Reshaping a Helical Minibinder Against Nitrate Reductase, One Replacement at a Time

The surface to be covered is a mostly greasy patch with charged edges, formed by strands and loops with part of one helix beside them. It belongs to nitrate reductase from Hyphomicrobiales, an enzyme that reduces nitrate to nitrite; the chain used here may be only one domain of it. The binder is a 93-residue bundle of helices. The complexes are computed models, and every gain or loss in binding described here was likewise predicted, not measured in a laboratory.

Target sequence: MSKFHNPLAPKFGRLKNKSSEIKAWARELLNLPDDTPVTVAELACRDEGCPDIETVIGVLEPGKPIATFRVHMTMVEVTRASVAEALG

Starting binder sequence: SLRELLEKLKEIRDKPGDYIEDDKKREELIEMASSFAEDESASQKLRAKLLELVIIIQENRDSGNKKKTKKQLKSAVQDAIDNVEDILEREDN

Modelled complex:
């Protein structure tokens, strides 16, 4: 079954870093080439009523301004679904 | 050039508050980092680290937690410095 990708079989040991996992999801969901710069950072929430950290995904596509996407949770909490929702 | 980038990164590391609070310096950082991040001849790793600097400055503008922002910027700048120095060392050998 070619559509059955078992990410555990060949690559699960290579994607232990959560930030790397989030970047991979963003690249997949946005269909980005491998050489497109993507970064993920936890930033302090800047609203006075927001005590928490949020995850910000940055993407630099050629000829476009820097795109940022905010996921309102810490990196360890981020899932592929939450990335997809933030990317909209 | 990478040596010019390294010199600028060290300047930012030494006085990160200037780059958070001064609009001209913030724009200089954003312009410099964006220019290098768009340079396809640079490694994706370095370009991503420079993109992180821009995000820290742009997305934390007017943040009420400037001390935390300075710490983040300083850490991210040091990572970029380390990466550039590693690249320059390989070019020498």
């Amino acid at each position: 079954m070619s559509k059955f990708h078992n990410p555990l079989a060949p690559k699960f040991g290579r994607l232990k870093n959560k930030s790397s996992e989030i970047k991979a999801w963003a690249r997949e969901l946005l269909n980005l080439p491998d050489d497109t710069p993507v970064t993920v950072a936890e930033l302090a929430c800047r609203d006075e009523g927001c005590p928490d950290i949020e995850t910000v995904i940055g993407v630099l596509e050629p000829g476009k301004p820097i795109a940022t996407f905010r996921v309102h949770m810490t990196m360890v909490e981020v899932t592929r679904a939450s990335v997809a929702e933030a990317l909209g | 050039s990478l040596r010019e980038l390294l010199e600028k990164l060290k300047e930012i590391r030494d006085k990160p508050g200037d780059y958070i609070e001064d609009d001209k310096k913030r724009e200089e950082l954003i312009e410099m980092a964006s220019s290098f991040a768009e340079d396809e001849s640079a490694s994706q790793k370095l370009r991503a680290k420079l993109l992180e600097l821009v995000i820290i400055i742009q997305e934390n503008r007017d943040s009420g937690n400037k001390k935390k922002t300075k710490k983040q910027l300083k850490s991210a700048v040091q990572d970029a410095i380390d990466n550039v120095e590693d690249i320059l060392e390989r070019e020498d050998n």

On the target, P37, V38, T39, V56, G58, V59, L60 and I66 form the greasy middle. D34 and D35 lie in a loop at one side, K23 and R27 on the helix, and R46 and R70 toward another edge. The binder's fourth helix crosses this patch. In the starting model its L51 sits in the greasy middle, R47 and Q44 lie near D35, and E59 forms salt bridges with the target's R46 and R70. Each trial below made one replacement in the best design so far.

Trial 1 was E to D at position 52, on the fourth helix, where E52 rested against the target's T39. The replacement is computed to be unfavorable. D52 still touched T39 and added a hydrogen bond to it, while the binder's L51 lost its contacts with P37 and V38. The shorter acid may hold the helix less favorably, but the contacts do not settle the cause. The starting design was kept.

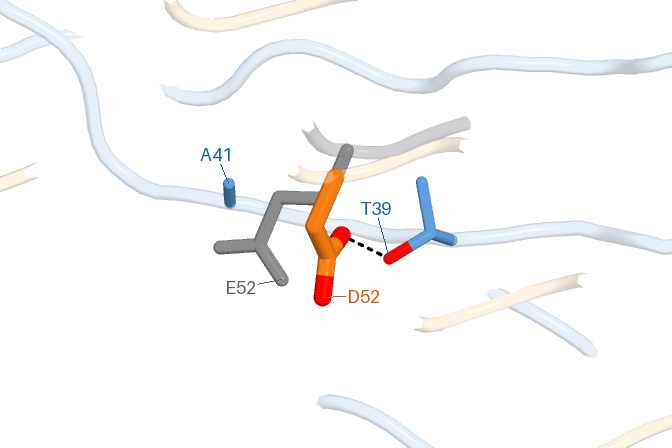
Close-up of E to D at position 52, old side chain gray, new one orange, and the target's T39 and A41 blue. Here and below, any dashes link polar atoms that lie close in one sampled model; only those that persist from model to model count as bonds in the text.

Trial 2 was A to E at position 48, also on the fourth helix. The small A48 only grazed the target's P37, V38 and T39. With E there, the binder is more likely to bind, by the model, and the replacement was carried forward. E48 formed salt bridges with K23 and R27, lay against P37 and V38, and its side chain hydrogen-bonded to the backbone of V38. The likely reason is charge: an acid now faces two basic residues.

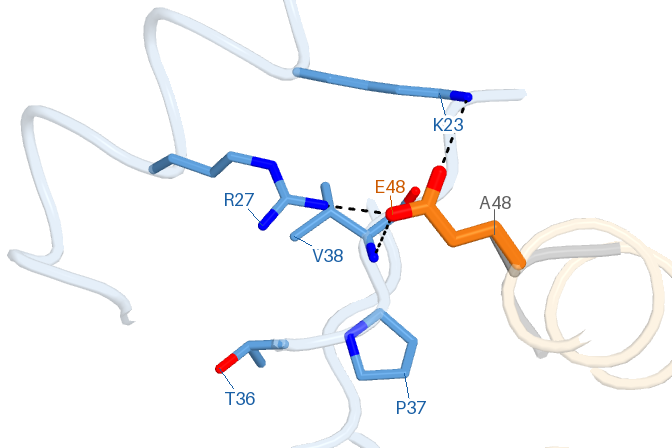
Close-up of A to E at position 48, with the target's K23, R27, T36, P37 and V38 drawn.

Trial 3 returned to position 52 with E to N, again replacing a side chain that rested on the target's T39. The calculation saw no real difference, so E52 stayed. N52 kept the contact with T39 and gained a hydrogen bond to it. That extra bond brought no predicted benefit, perhaps because losing the contacts E52 made with water offset it.

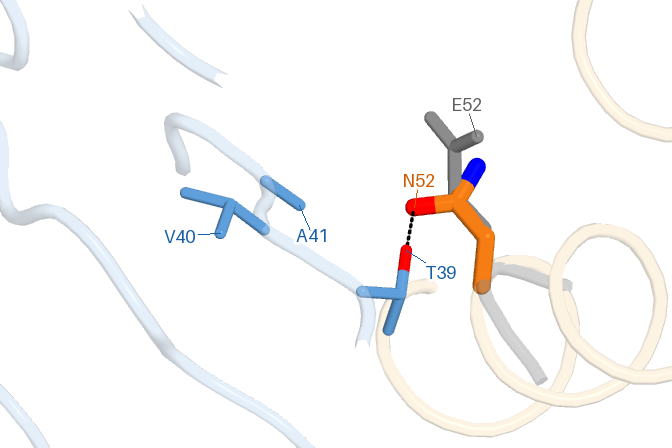
Close-up of E to N at position 52, with the target's T39, V40 and A41 drawn.

Trial 4 was R to Y at position 47, one turn before L51 on the fourth helix, where R47 lay against the target's P37. The modelled interaction gets much weaker, and the replacement was dropped. Y47 scarcely met P37, and contacts elsewhere slipped too: the binder's E38 came away from L60, and L51 from V38. Y also lacks the positive charge that R47 held near the acidic D35, which may have contributed.

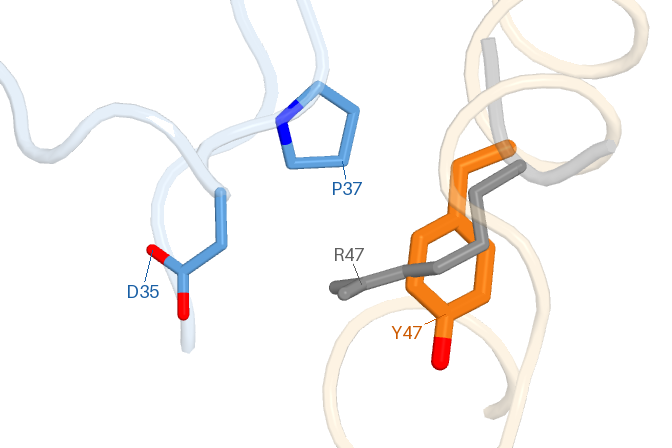
Close-up of R to Y at position 47, with the target's D35 and P37 drawn.

Trial 5 was L to F at position 51, the greasy center of the fourth helix, where L51 touched the target's P37, V38, T39, V59, L60 and I66. This one is disfavored by the calculation, and L51 was retained. F51 kept most of those contacts and added G58, but lost V38, while the binder's V54 lost I66. Greasiness was preserved, so the bulkier, flat ring probably suits the space less well than the branched L.

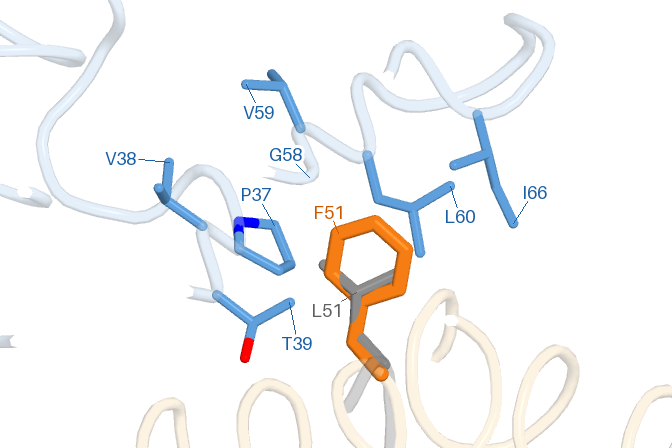
Close-up of L to F at position 51, with the target's P37, V38, T39, G58, V59, L60 and I66 drawn.

Trial 6 was E to I at position 40, in the loop before the fourth helix, where E40 came only lightly against the target's P62. Predicted binding was essentially unchanged, and E40 stayed. I40 had no lasting contact with the target. Nearby, the binder's R47 gained a hydrogen bond to the backbone of D35 as Q44 lost one to the backbone of D34. With so little contact to begin with, a small effect is unsurprising.

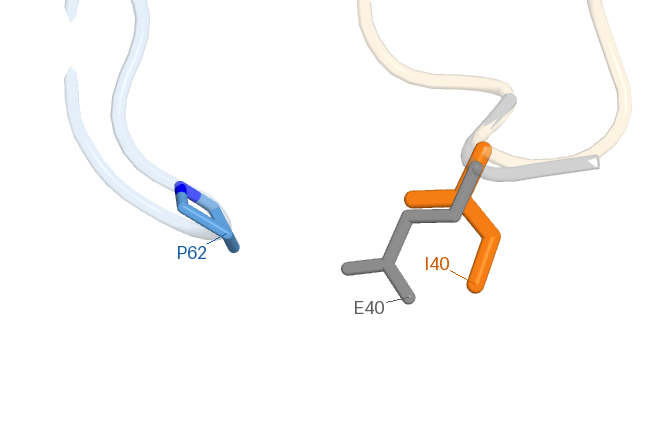
Close-up of E to I at position 40, with the target's P62 drawn.

Trial 7 was E to R at position 7, on the first helix, away from the target, where E7 made no lasting contact. The model rated the two versions about equally, so E7 was kept. R7 did not reach the target either. Even a full reversal of charge seems to matter little at this distance.

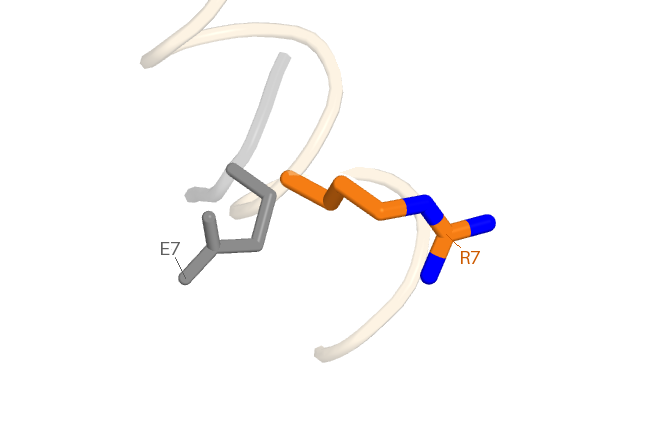
Close-up of E to R at position 7, where no target residue is near enough to be drawn.

Trial 8 was E to N at position 48, testing the residue brought in by the second trial. E48 held salt bridges with the target's K23 and R27, touched P37 and V38, and hydrogen-bonded to the backbone of V38. The design becomes far less likely to bind, by the model, so E48 remained. N48 only skimmed K23, P37, V38 and T39. N is polar but uncharged, so it cannot replace the salt bridges, which probably explains much of the loss. Contacts from the binder's E38, Q44 and I55 also went.

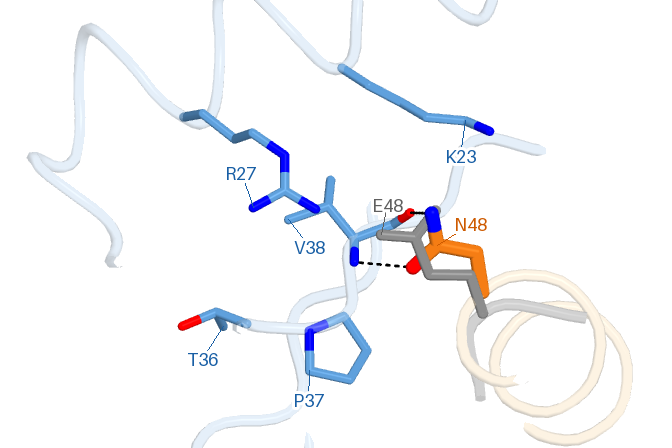
Close-up of E to N at position 48, with the target's K23, R27, T36, P37 and V38 drawn.

Trial 9 was L to E at position 51, again replacing the greasy side chain that met the target's P37, V38, T39, V59, L60 and I66. The replacement is computed to be unfavorable, and L51 was kept. E51 touched only T39 and L60, and the binder shifted on the surface, with Q44 losing its hold near D34 and D35. A charged group is costly to bury among greasy residues, a likely reason for the change.

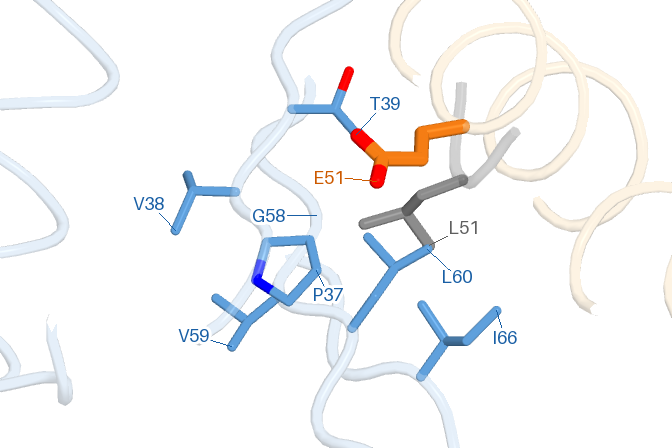
Close-up of L to E at position 51, with the target's P37, V38, T39, G58, V59, L60 and I66 drawn.

Trial 10 was E to A at position 52, where E52 leaned on the target's T39. By the model, this made no clear difference, and E52 was kept. A52, though much smaller, still touched T39. Neither the length nor the charge of E52 therefore appears to be needed here.

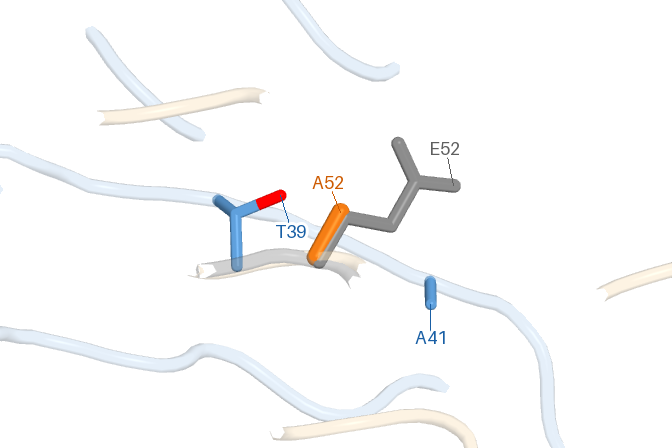
Close-up of E to A at position 52, with the target's T39 and A41 drawn.

Trial 11 was Q to L at position 44, near the start of the fourth helix. Q44 touched the target's D35, and its side chain hydrogen-bonded to the backbone of D34. The replacement is favored by the calculation, and L44 was carried forward. The hydrogen bond was lost, but L44 touched P37 as well as D35. Greasy contact with P37 may be worth more here than the polar link it replaced.

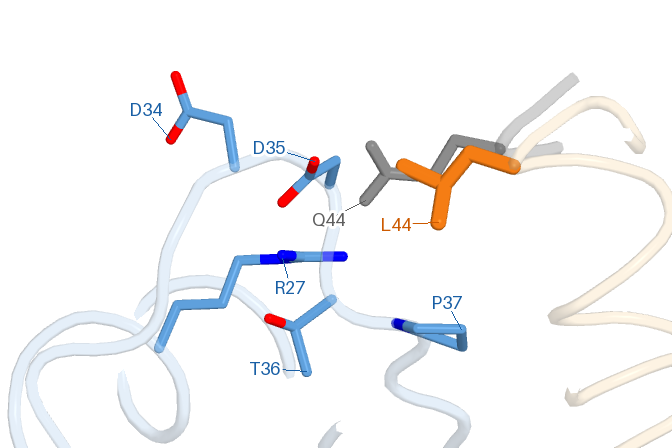
Close-up of Q to L at position 44, with the target's R27, D34, D35, T36 and P37 drawn.

Trial 12 was L to F at position 44, replacing the new L44, which lay against the target's D35 and P37. The modelled interaction gets weaker, so L44 stayed. F44 touched D35, P37 and also T36. More contact did not mean better predicted binding; the larger aromatic ring may simply fit this edge less comfortably.

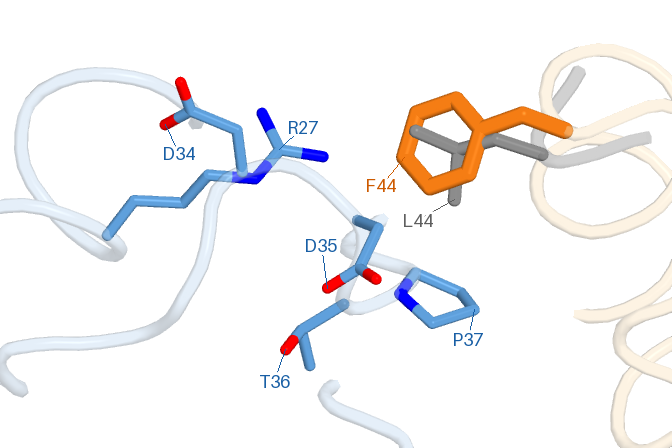
Close-up of L to F at position 44, with the target's R27, D34, D35, T36 and P37 drawn.

Trial 13 was E to R at position 38, at the end of the third helix, where E38 lay against the target's L60. This gives a large predicted gain, and R38 was carried forward. R38 kept L60 and its side chain added a hydrogen bond to the backbone of K64. Farther off, the binder's R61 now touched C45 and paired backbone to backbone with R46, though it also sat near the like-charged R70. R38's longer reach probably helped, but how much of the gain came from the R61 region cannot be separated.

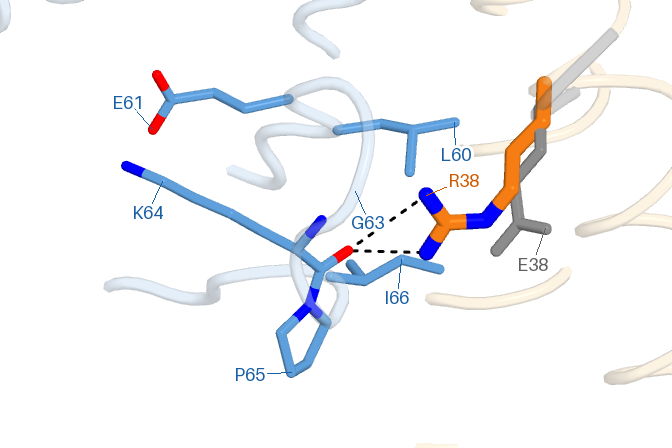
Close-up of E to R at position 38, with the target's L60, E61, G63, K64, P65 and I66 drawn.

Trial 14 was T to E at position 69, on the fifth helix, where T69 had no lasting contact with the target. The design is less likely to bind, by the model, and T69 was kept. E69 made no contact either, yet the binder's R61 lost C45, R70 and its backbone bond with R46. The effect looks indirect, and the contacts do not show how it arises.

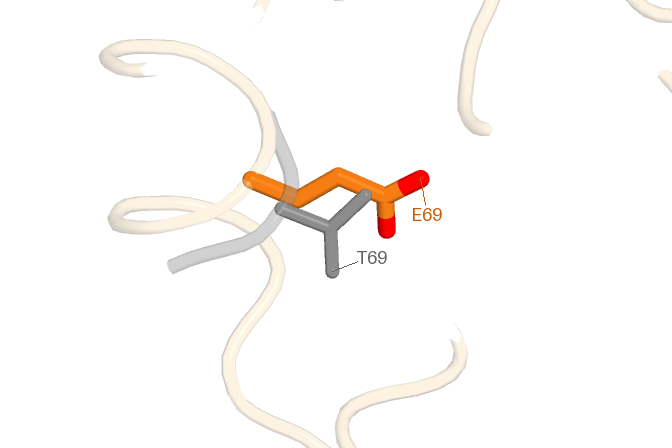
Close-up of T to E at position 69, where no target residue is near enough to be drawn.

Trial 15 was Q to I at position 72, farther along the fifth helix, where the Q72 side chain hydrogen-bonded to the backbone of the target's E42. The replacement is disfavored by the calculation, and Q72 stayed. I72 touched L43 and A44 instead, but a greasy side chain cannot replace that hydrogen bond. The contacts of the binder's R61 with C45 and R46 vanished as well, so the loss may have two sources.

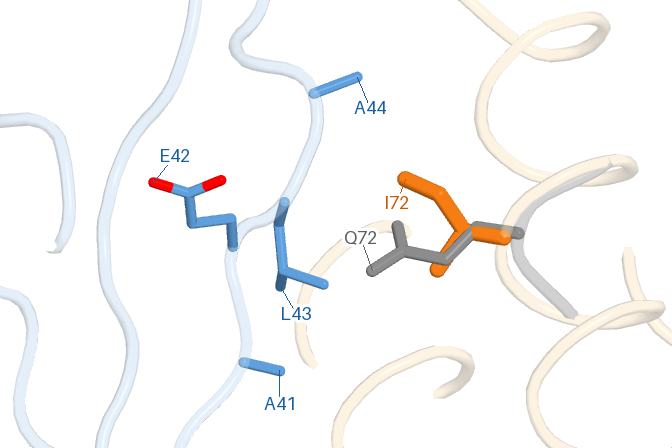
Close-up of Q to I at position 72, with the target's A41, E42, L43 and A44 drawn.

Trial 16 was S to R at position 35, on the third helix, where S35 had no lasting contact with the target. Predicted binding weakens, and S35 was retained. R35 did not touch the target either. The binder's E59 and N60 moved onto L43, while R61 again lost C45 and R46. Nothing at position 35 itself explains the result.

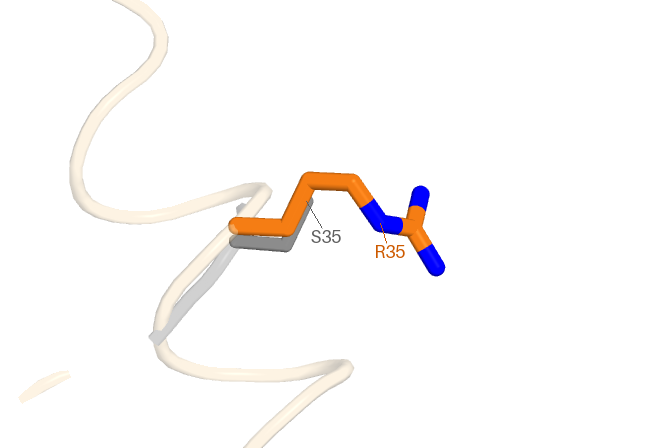
Close-up of S to R at position 35, where no target residue is near enough to be drawn.

Trial 17 was D to A at position 62, in the loop after the fourth helix, where D62 formed a salt bridge with the target's R46 and touched A44. The replacement is computed to be unfavorable, and D62 was kept. A62 had no lasting contact, and the neighboring R61 also let go of C45, R46 and R70. A lacks the charge needed to pair with R46, which is a likely part of the cause.

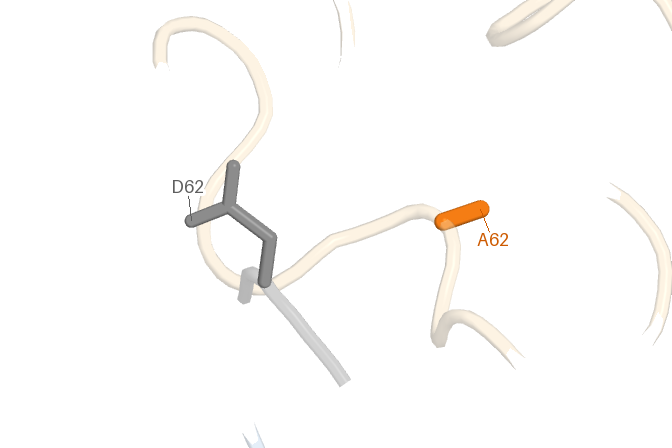
Close-up of D to A at position 62, the old binder laid onto the new pose, with no target residue near enough to be drawn.

Trial 18 was A to L at position 37, on the third helix, where the binder's A37 just grazed the target's P37 and L60. The modelled interaction becomes much weaker, and A37 was kept. L37 made fuller contact with T39 and L60, but the whole binder settled in a different pose. The added bulk may not fit where A37 sat.

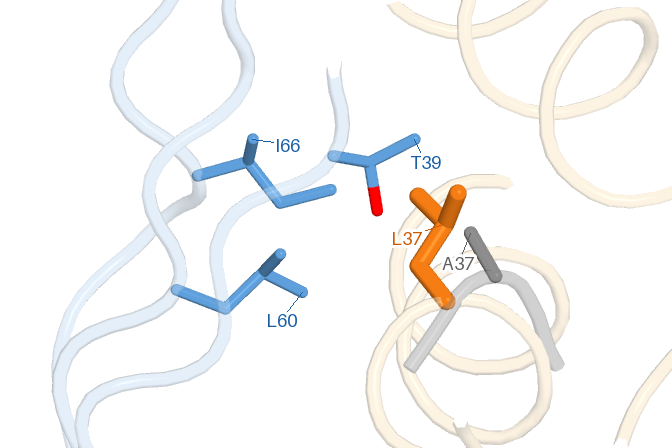
Close-up of A to L at position 37, the old binder laid onto the new pose, with the target's T39, L60 and I66 drawn.

The overall best is therefore the design from trial 13, carrying E48, L44 and R38. It is predicted to bind far better than the starting design, and its modelled interface is confident.

Final binder sequence: SLRELLEKLKEIRDKPGDYIEDDKKREELIEMASSFARDESASLKLREKLLELVIIIQENRDSGNKKKTKKQLKSAVQDAIDNVEDILEREDN

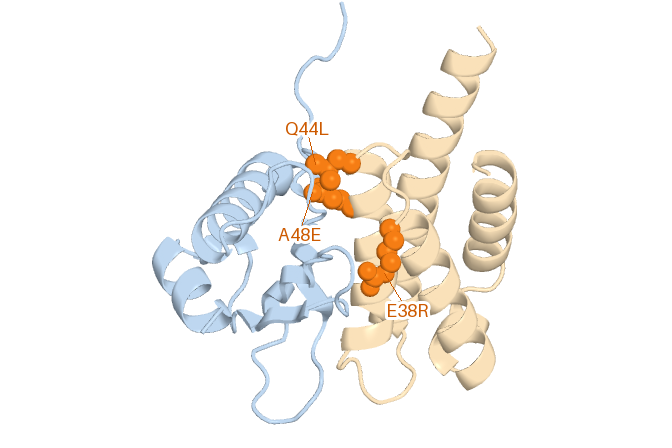
The whole final complex, target pale blue and binder pale orange, with the side chains that differ from the start as orange spheres.

What does this target want from a binder? The predictions favor a greasy, branched L at position 51, over the target's P37, V59, L60 and I66; both a ring and an acid did worse. They favor L at position 44 too, over Q or F, beside D35 and P37. Position 48 wants an acid facing K23 and R27, since neither A nor N matched E. Position 47 is better left as R than made Y, and position 38 favors R over E, next to L60 and K64, though that gain came along with new contacts from R61.

Toward the other edge, the predictions favor keeping D62 to pair with R46 and Q72 to reach the backbone of E42, with the caution that both replacements also disturbed R61. Position 52 tolerates E, N or A, but not D as well. Positions 7 and 40 had little influence in the single replacement tried at each. What to avoid is extra bulk at position 37, charge in the greasy middle, and the assumption that residues without target contacts are free to change: E at position 69 and R at position 35 both weakened predicted binding without touching the target.